Shaping a minibinder against PdeM

The binder covers a patch near the C-terminal end of PdeM, a ligase-associated DNA damage response endonuclease from Bacteroidota. This surface consists mostly of strands and the loops between them, with hydrophobic side chains lying among charged ones.

The target sequence is: MLEISLMGEQVRLLPEKAMYWEAKKSLIVSDLHWGKSAHFRKHGIAIPNQTQTGDEIRLASLIRRHRPERLIIAGDLFHSKSNQQVEVFSHFRQAHQSLHIDLVVGNHDILPRETYDAFRLEFHSECLTEGPFCFAHDMIPGKEQFVIHGHVHPALKIKSPGYNQPALKLCCFAEDRDRMILPAFGEFTGTHVLEAAHFRHLYLVAEQNVIQWK

The 93-residue starting binder is: SDDDDDDNYRISVTLLSVDEDDPDRVRLRINLRNIRTGRVISLTMRFYVEADDDGDDDTLTVSSRESDAEGGDNIFRLRRIGDNRWEVIALAR

Predicted complex (target, then binder):
Amino acid sequence: MLEISLMGEQVRLLPEKAMYWEAKKSLIVSDLHWGKSAHFRKHGIAIPNQTQTGDEIRLASLIRRHRPERLIIAGDLFHSKSNQQVEVFSHFRQAHQSLHIDLVVGNHDILPRETYDAFRLEFHSECLTEGPFCFAHDMIPGKEQFVIHGHVHPALKIKSPGYNQPALKLCCFAEDRDRMILPAFGEFTGTHVLEAAHFRHLYLVAEQNVIQWK
Amino acid sequence: SDDDDDDNYRISVTLLSVDEDDPDRVRLRINLRNIRTGRVISLTMRFYVEADDDGDDDTLTVSSRESDAEGGDNIFRLRRIGDNRWEVIALAR
Repeated sequence: MLEISLMGEQVRLLPEKAMYWEAKKSLIVSDLHWGKSAHFRKHGIAIPNQTQTGDEIRLASLIRRHRPERLIIAGDLFHSKSNQQVEVFSHFRQAHQSLHIDLVVGNHDILPRETYDAFRLEFHSECLTEGPFCFAHDMIPGKEQFVIHGHVHPALKIKSPGYNQPALKLCCFAEDRDRMILPAFGEFTGTHVLEAAHFRHLYLVAEQNVIQWK
Repeated sequence: SDDDDDDNYRISVTLLSVDEDDPDRVRLRINLRNIRTGRVISLTMRFYVEADDDGDDDTLTVSSRESDAEGGDNIFRLRRIGDNRWEVIALAR
């Protein structure tokens, strides 16, 4: 993990593609796209479908290790309307009944409101403002608070010059003056390659470490 | 660090060990050398050893998790240049 200061707050950038806000005992993730593995299986991609997904195992491991009082989801909890994703999340919710969960609405969070209420999620339509931070799904221009958001699925691609040379592509946290973009938590979410020059700091996710690139 | 925004990097790899839990994986140190400044950033990651077509003892292909390797990224072809020393070479055409 990498510990940094954001707006005077101590936060941990985690190689599981999560942020931990120490003062508020809050684990922050974005772009879970819960149930996406079932979607790929429907299109003939072989992914296990009978047990906890790799994403659920990773999230449960984070909760065991950090013992957060709260999980903040900066949008895109679910991938689609499928009932299968609701059943998988119900299992997770039952395993973590005492955890307070805030959901900031993302583009793919289109289920009926009563479904989210049944999971006892605190629902936020635009952002969750707390201390110096605004937690949102996407950037909110002109916000006074530092915006922590997802949606972009950021990655950095590093390639050698020359013909047919290999490239290293890693998910990253991307920090600018007024915002931090979180890497997508879900393993099957795809990525968007950033232009490094557009950001003050980039933090690469390298399996078991987070490394400051710039 | 702002001077590094547009720089080109050379990727080199050091084989550290076979993974203790999975003999199909190796632990690699990936070195990212800034060509202009010579500054090096190093990462330690585990890669899968791909099955060789031809059994070339001096060449090894490694890849990260399948989703990260989509589109040809995070695949390295390595040629042996000494005891426990490997260099990254161009991918096959």

All structures here are models, so every effect on binding is a prediction, not a measurement. Each round changes the parent sequence, meaning the best design so far. Residues numbered above 150 are the target's, and lower numbers are the binder's unless stated otherwise.

Is predicted binding stronger or weaker with L32→V + R46→V + V88→I + A90→V? Neither; it is about equal, and the starting sequence remains the parent. The shorter V32 keeps I158 and W213 but no longer reaches L168. V46 cannot form arginine's salt bridge to E207, though R27 takes up that role. I88 still rests on P166, and V90 meets N164 while L91 loses its backbone-to-backbone hydrogen bond there. Gains and losses may simply cancel.

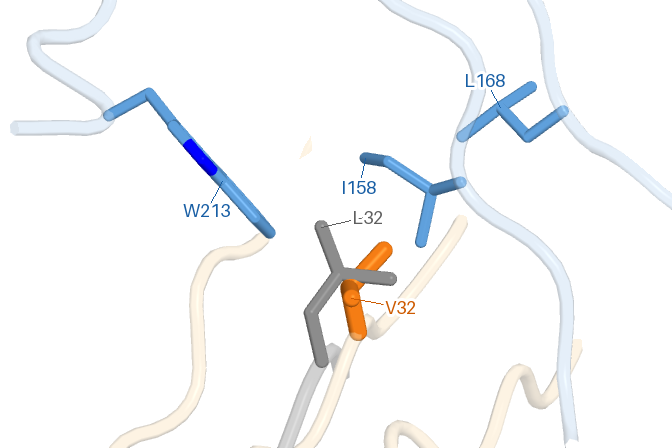
L32→V beside target I158, L168 and W213, with the old side chain gray, the new one orange and target residues blue. In every panel, a dashed line is a polar contact in that particular model; only those that persist from model to model count as bonds in the text.

With I30→W + F76→W + L91→Q + R93→F, would the modelled binder hold the target more firmly? No, far less firmly, and the changes are dropped. In the parent, I30 touches L168, F76 lies against P166 and L168, and L91 hydrogen-bonds to N164. The variant cannot be placed reliably, so its contacts are unknown. Two tryptophans might crowd the space around L168, but that is a guess.

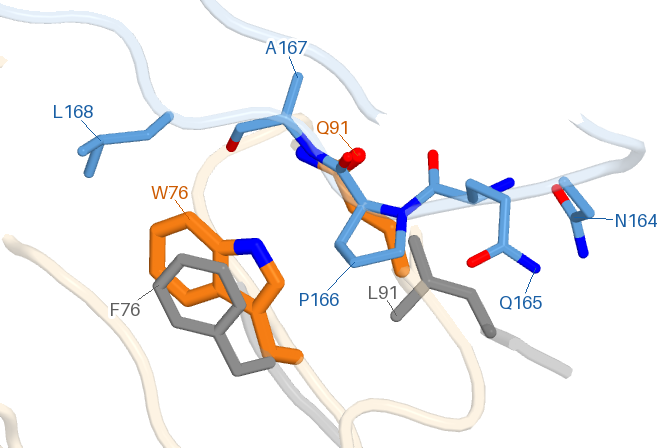
L91→Q and F76→W, laid onto the parent's pose near the target stretch from N164 to L168.

If I introduce Y9→W + S67→K + D73→Q + N74→W, does predicted binding go down? Yes, it drops sharply. W9 keeps tyrosine's contacts with I158 and W213, but neutral Q73 gives up the salt bridges to K157 and K169. W74 leans on L168 and K169 in place of asparagine's hydrogen bonds to the backbone of A167 and K169. The whole binder shifts, perhaps because this loop has lost its polar anchors. The parent stays.

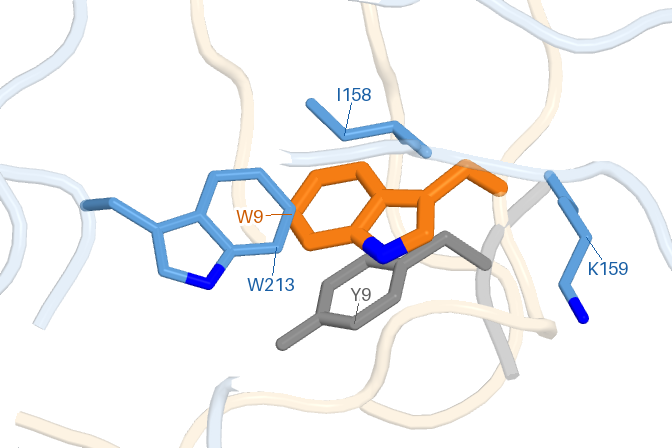
Y9→W with target I158, K159 and W213.

Which word fits the computed binding of R46→Y + S67→K + I75→L + I89→Y, stronger or weaker? Weaker, so none is kept. Y46 touches E207 without arginine's salt bridge or backbone hydrogen bond, while K67, L75 and Y89 make no lasting contact. The unchanged D73 also lets go of K157 and K169. As in the previous round, a lysine at 67 accompanies the loss of those salt bridges, though its role is not isolated.

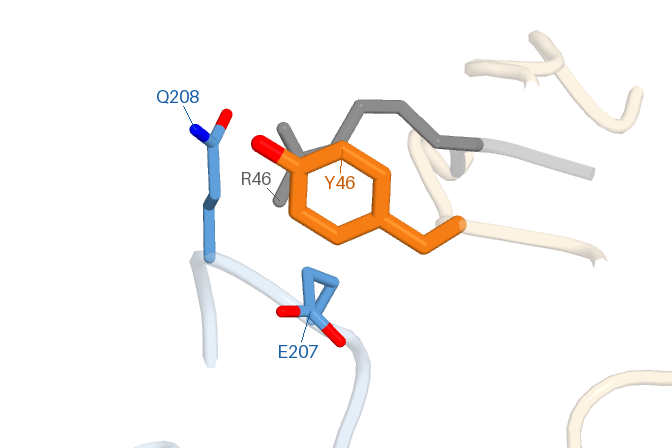
R46→Y with target E207 and Q208.

Would R46→F + A90→P give a firmer predicted hold? Yes, and this variant becomes the parent sequence. F46 loses the salt bridge to E207 but keeps both the packing and the backbone hydrogen bond. P90, like the alanine before it, only grazes Y163, N164 and Q165. The contacts do not explain the gain, although proline may stiffen the binder loop facing those residues.

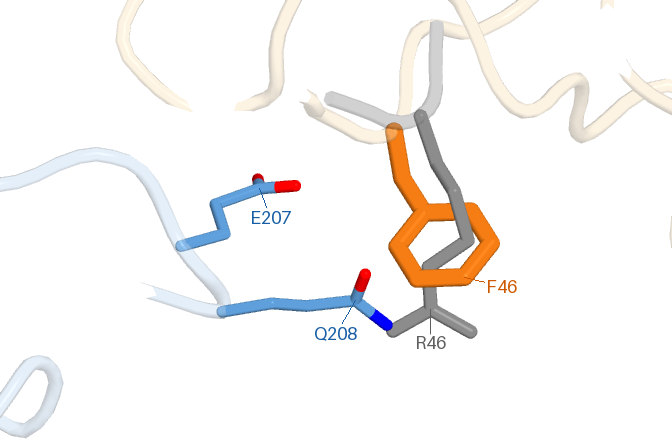
R46→F with target E207 and Q208.

If I make D68→N + P90→F, does modelled binding fall? Yes, it does, and the parent is retained. Position 68 merely brushes K169 either way. F90 gains contact with Q165, but neighbouring L91 loses its backbone-to-backbone hydrogen bond with N164, as it does with valine at 90. A bulky side chain here may disturb the loop more than the added contact is worth.

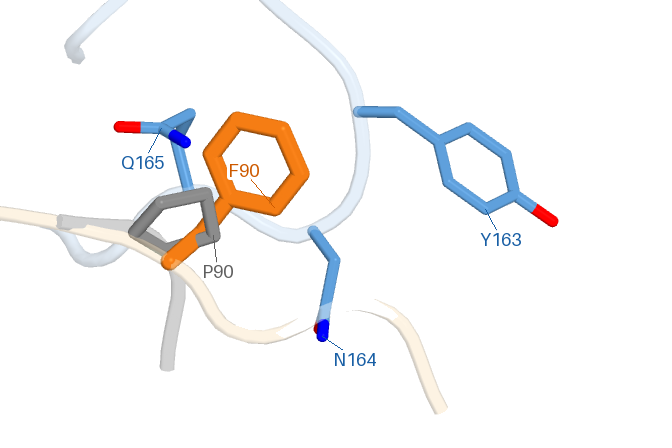
P90→F with target Y163, N164 and Q165.

Is the D4→Y + F76→L + A92→P variant expected to bind more strongly or more weakly? Much more weakly, so it is set aside. Y4, in the binder's N-terminal loop, finds new contacts with W213 and K214. However, L76 reaches P166 without touching L168, L32 also leaves L168, and D73 parts from K157. P92 drifts from N164, and proline has no backbone NH to offer it. Thinner coverage of L168 is one plausible cause.

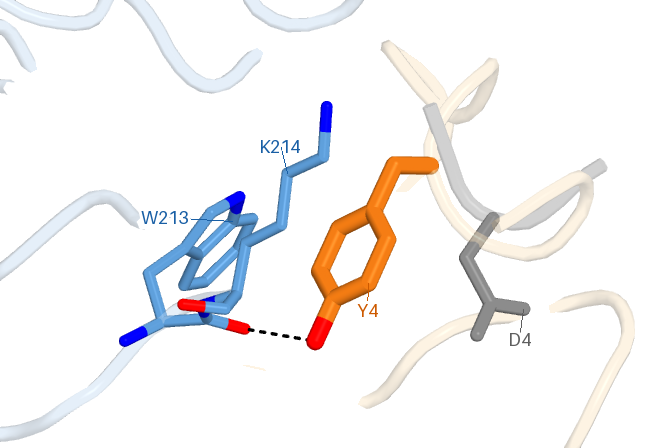
D4→Y with target W213 and K214.

Given R27→L + G55→D, would the binder grip more firmly in the model? No, about as firmly as before, and the parent stands. Strand position 27 only skims Q208 as either arginine or leucine, and loop position 55 stays clear of the target. Both seem too peripheral to matter much here.

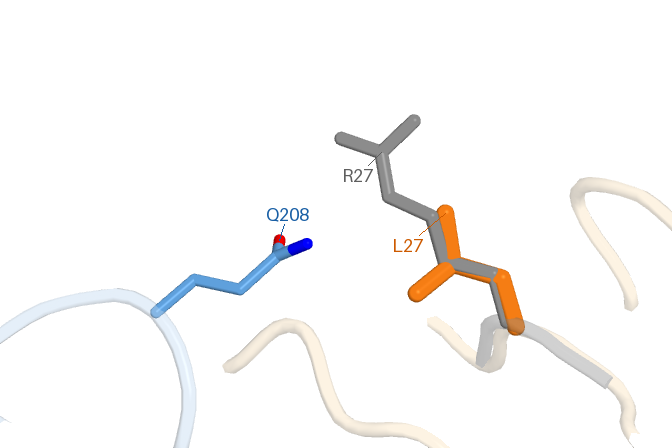
R27→L with target Q208.

If I introduce D6→P + D7→N + I11→F, does predicted binding go down? No, it goes up, and all three changes are carried forward. Neither aspartate has a steady partner, whereas P6 nestles against L156, I158 and W213 and forms a backbone hydrogen bond with K159, which N7 also touches. On the binder's first strand, I11 offers only a backbone hydrogen bond to S160, but the F11 ring spreads across I158, K159, P166, A167 and L168. Burying this largely hydrophobic surface probably outweighs I30 leaving L168 and L32 leaving W213, though the credit cannot be divided.

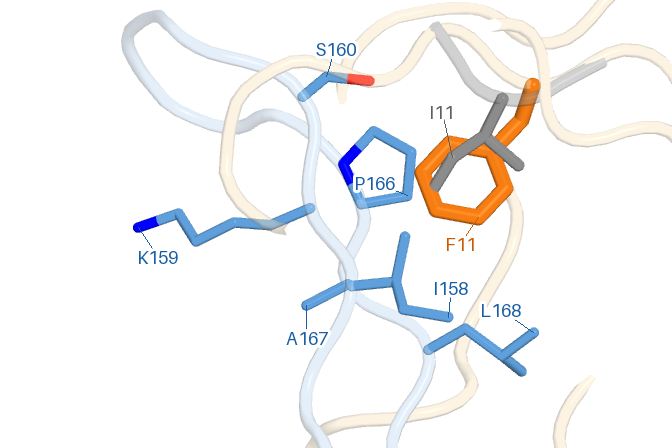
I11→F with target I158, K159, S160, P166, A167 and L168.

Stronger or weaker: what is predicted for R25→D + L43→A + A51→M + S67→N? Weaker, so the parent is kept. L43, on the binder's third strand, sits against A206 and I211, which alanine is almost too short to reach. D25 loses a faint contact with E207, and F11 slips off P166. M51 gains a contact with the target's H43, apparently too little to make up for these losses.

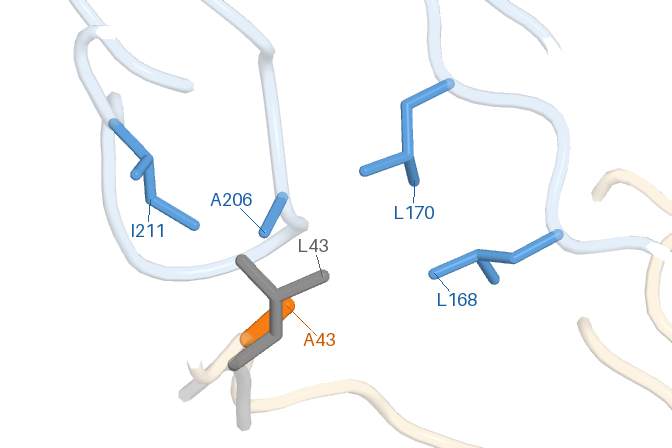
L43→A with target L168, L170, A206 and I211.

With D4→Y + F46→R + I89→L + R93→Q, is the binder expected to hold on more firmly? Yes, and this is the new parent sequence. Y4 trades a salt bridge with K214 for packing against W213 and K214 and a backbone hydrogen bond to W213. R46 restores the salt bridge and backbone hydrogen bond to E207. L89 and Q93 hardly meet the target, though nearby L91 and A92 gain contacts with Q165 and N164. Y4 also appears in a much weaker variant, and both arginine and phenylalanine at 46 appear in improved ones, so neither position decides the outcome alone.

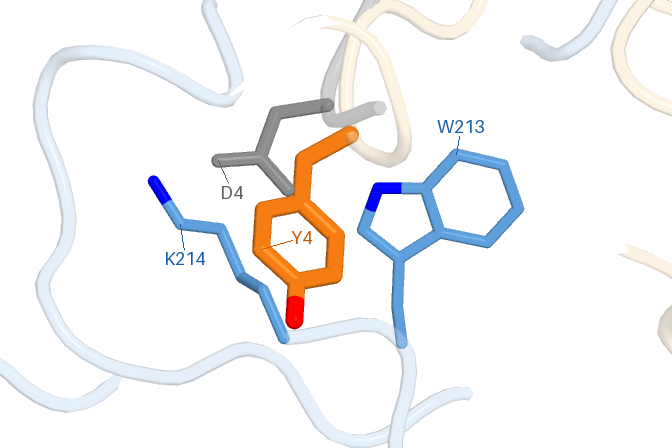
D4→Y with target W213 and K214.

Does computed binding drop if I make N7→E + Y9→M + S42→A + P90→H? Yes, steeply, and the changes are discarded. M9 keeps W213 but loses I158 and the backbone hydrogen bonds to K159 and S160. E7 leaves K159 despite its opposite charge, and P6 comes away from L156 and I158. Positions 42 and 90 have little contact before or after. The binder's N-terminal segment seems to peel off the target strand, perhaps for lack of the ring at 9.

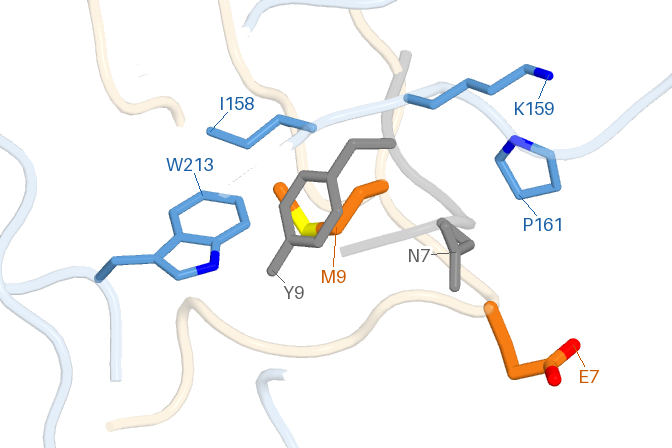
Y9→M and N7→E with target I158, K159, P161 and W213.

Is predicted binding for L43→V + S63→A stronger or weaker? Neither, so the parent stays. Unlike alanine, valine still reaches A206 and I211, while position 63 remains away from the target. L32 regains L168 as M45 loses A206, which suggests that the hydrophobic contacts merely rearrange.

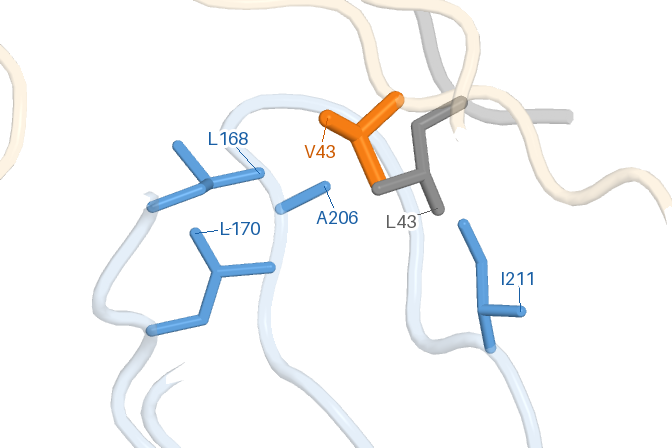
L43→V with target L168, L170, A206 and I211.

Would L43→V + E50→I + D54→P tighten the modelled hold? No, it is about as firm as before, and nothing is carried forward. V43 now meets L170 and I211 instead of A206 and I211, and loop positions 50 and 54 form no lasting contact. D68 loses a salt bridge with K169 while R27 gains one with E207, possibly an even trade.

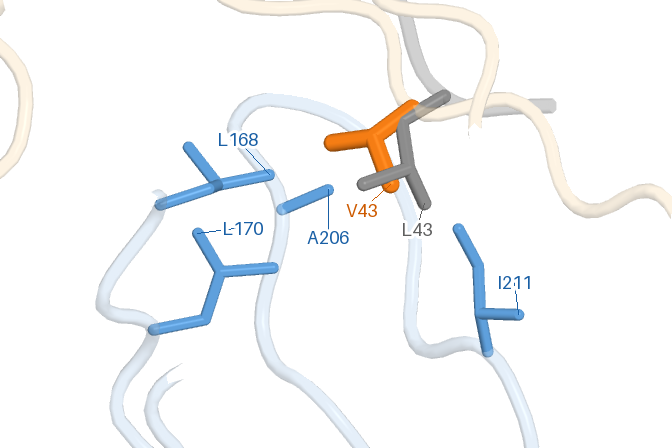
L43→V with target L168, L170, A206 and I211.

If I pair L43→V + T59→I, does predicted binding go down? No, it holds steady, and the parent is unchanged. V43 touches L170 as well as leucine's partners A206 and I211, while M45 again gives up A206. Strand position 59 is off the interface. With differing companion changes, valine consistently looks like an adequate substitute for leucine.

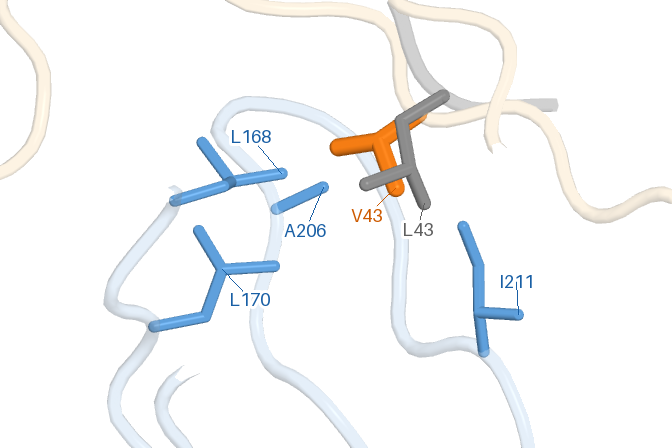
L43→V with target L168, L170, A206 and I211.

Does D5→T + Y9→F + I35→P + L43→A make the expected binding stronger or weaker? Far weaker, so it is not adopted. F9 keeps I158, W213 and the hydrogen bonds to S160, but loses the backbone bond to K159. P35 abandons isoleucine's contact with P161, and A43 again scarcely reaches A206 and I211. Position 5 only grazes W213 either way. Losses at several separate sites probably add up.

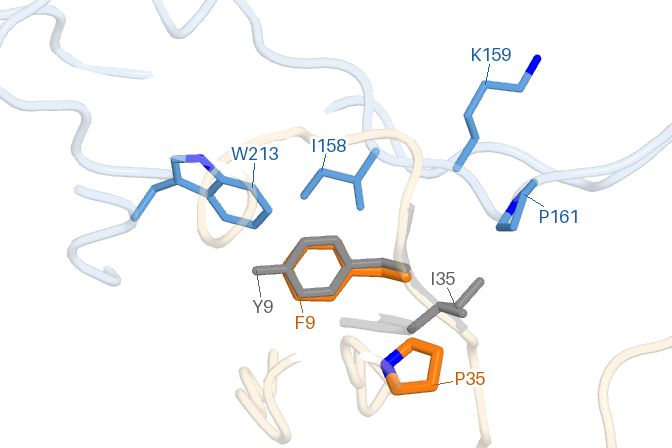
Y9→F and I35→P with target I158, K159, P161 and W213.

The best design comes from round eleven and differs from the start by D4→Y + D6→P + D7→N + I11→F + I89→L + A90→P + R93→Q. It is predicted to bind far better than the starting binder, with a confidently modelled interface.

Its sequence is: SDDYDPNNYRFSVTLLSVDEDDPDRVRLRINLRNIRTGRVISLTMRFYVEADDDGDDDTLTVSSRESDAEGGDNIFRLRRIGDNRWEVLPLAQ

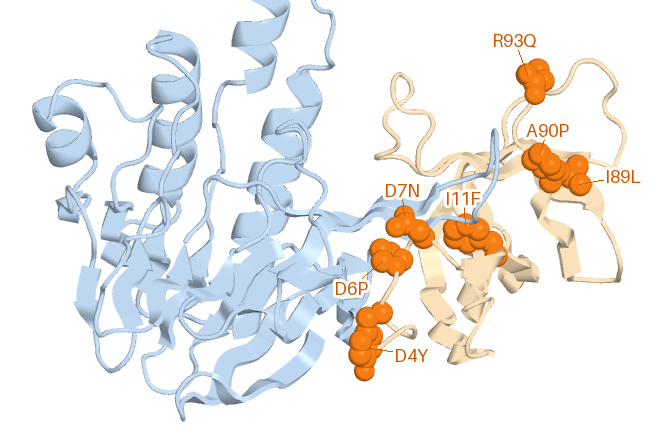
The final complex, with the target pale blue, the binder pale orange and side chains that differ from the start as orange spheres.

The predictions favor broad hydrophobic coverage of I158, P166, L168 and W213. Proline at 6, aromatic rings at 4, 9, 11 and 76, and leucine at 32 supply it, while the binder's N-terminal backbone hydrogen-bonds with K159 and S160. Position 43 suits leucine or valine against A206 and I211, with M45 on L170 and I35 on P161.

Around these, the models favor aspartate at 73 for K157 and K169, asparagine at 74 for the adjoining target backbone, and a small or rigid residue at 90 that leaves L91 bonded to N164. Arginine at 46 complements E207, though that salt bridge appears dispensable.

Changes to be wary of include alanine at 43, lysine at 67, neutralizing D73, and replacing Y9 or F76. Each appears only in variants predicted to be weaker, but always alongside other changes, so these cautions remain inferences.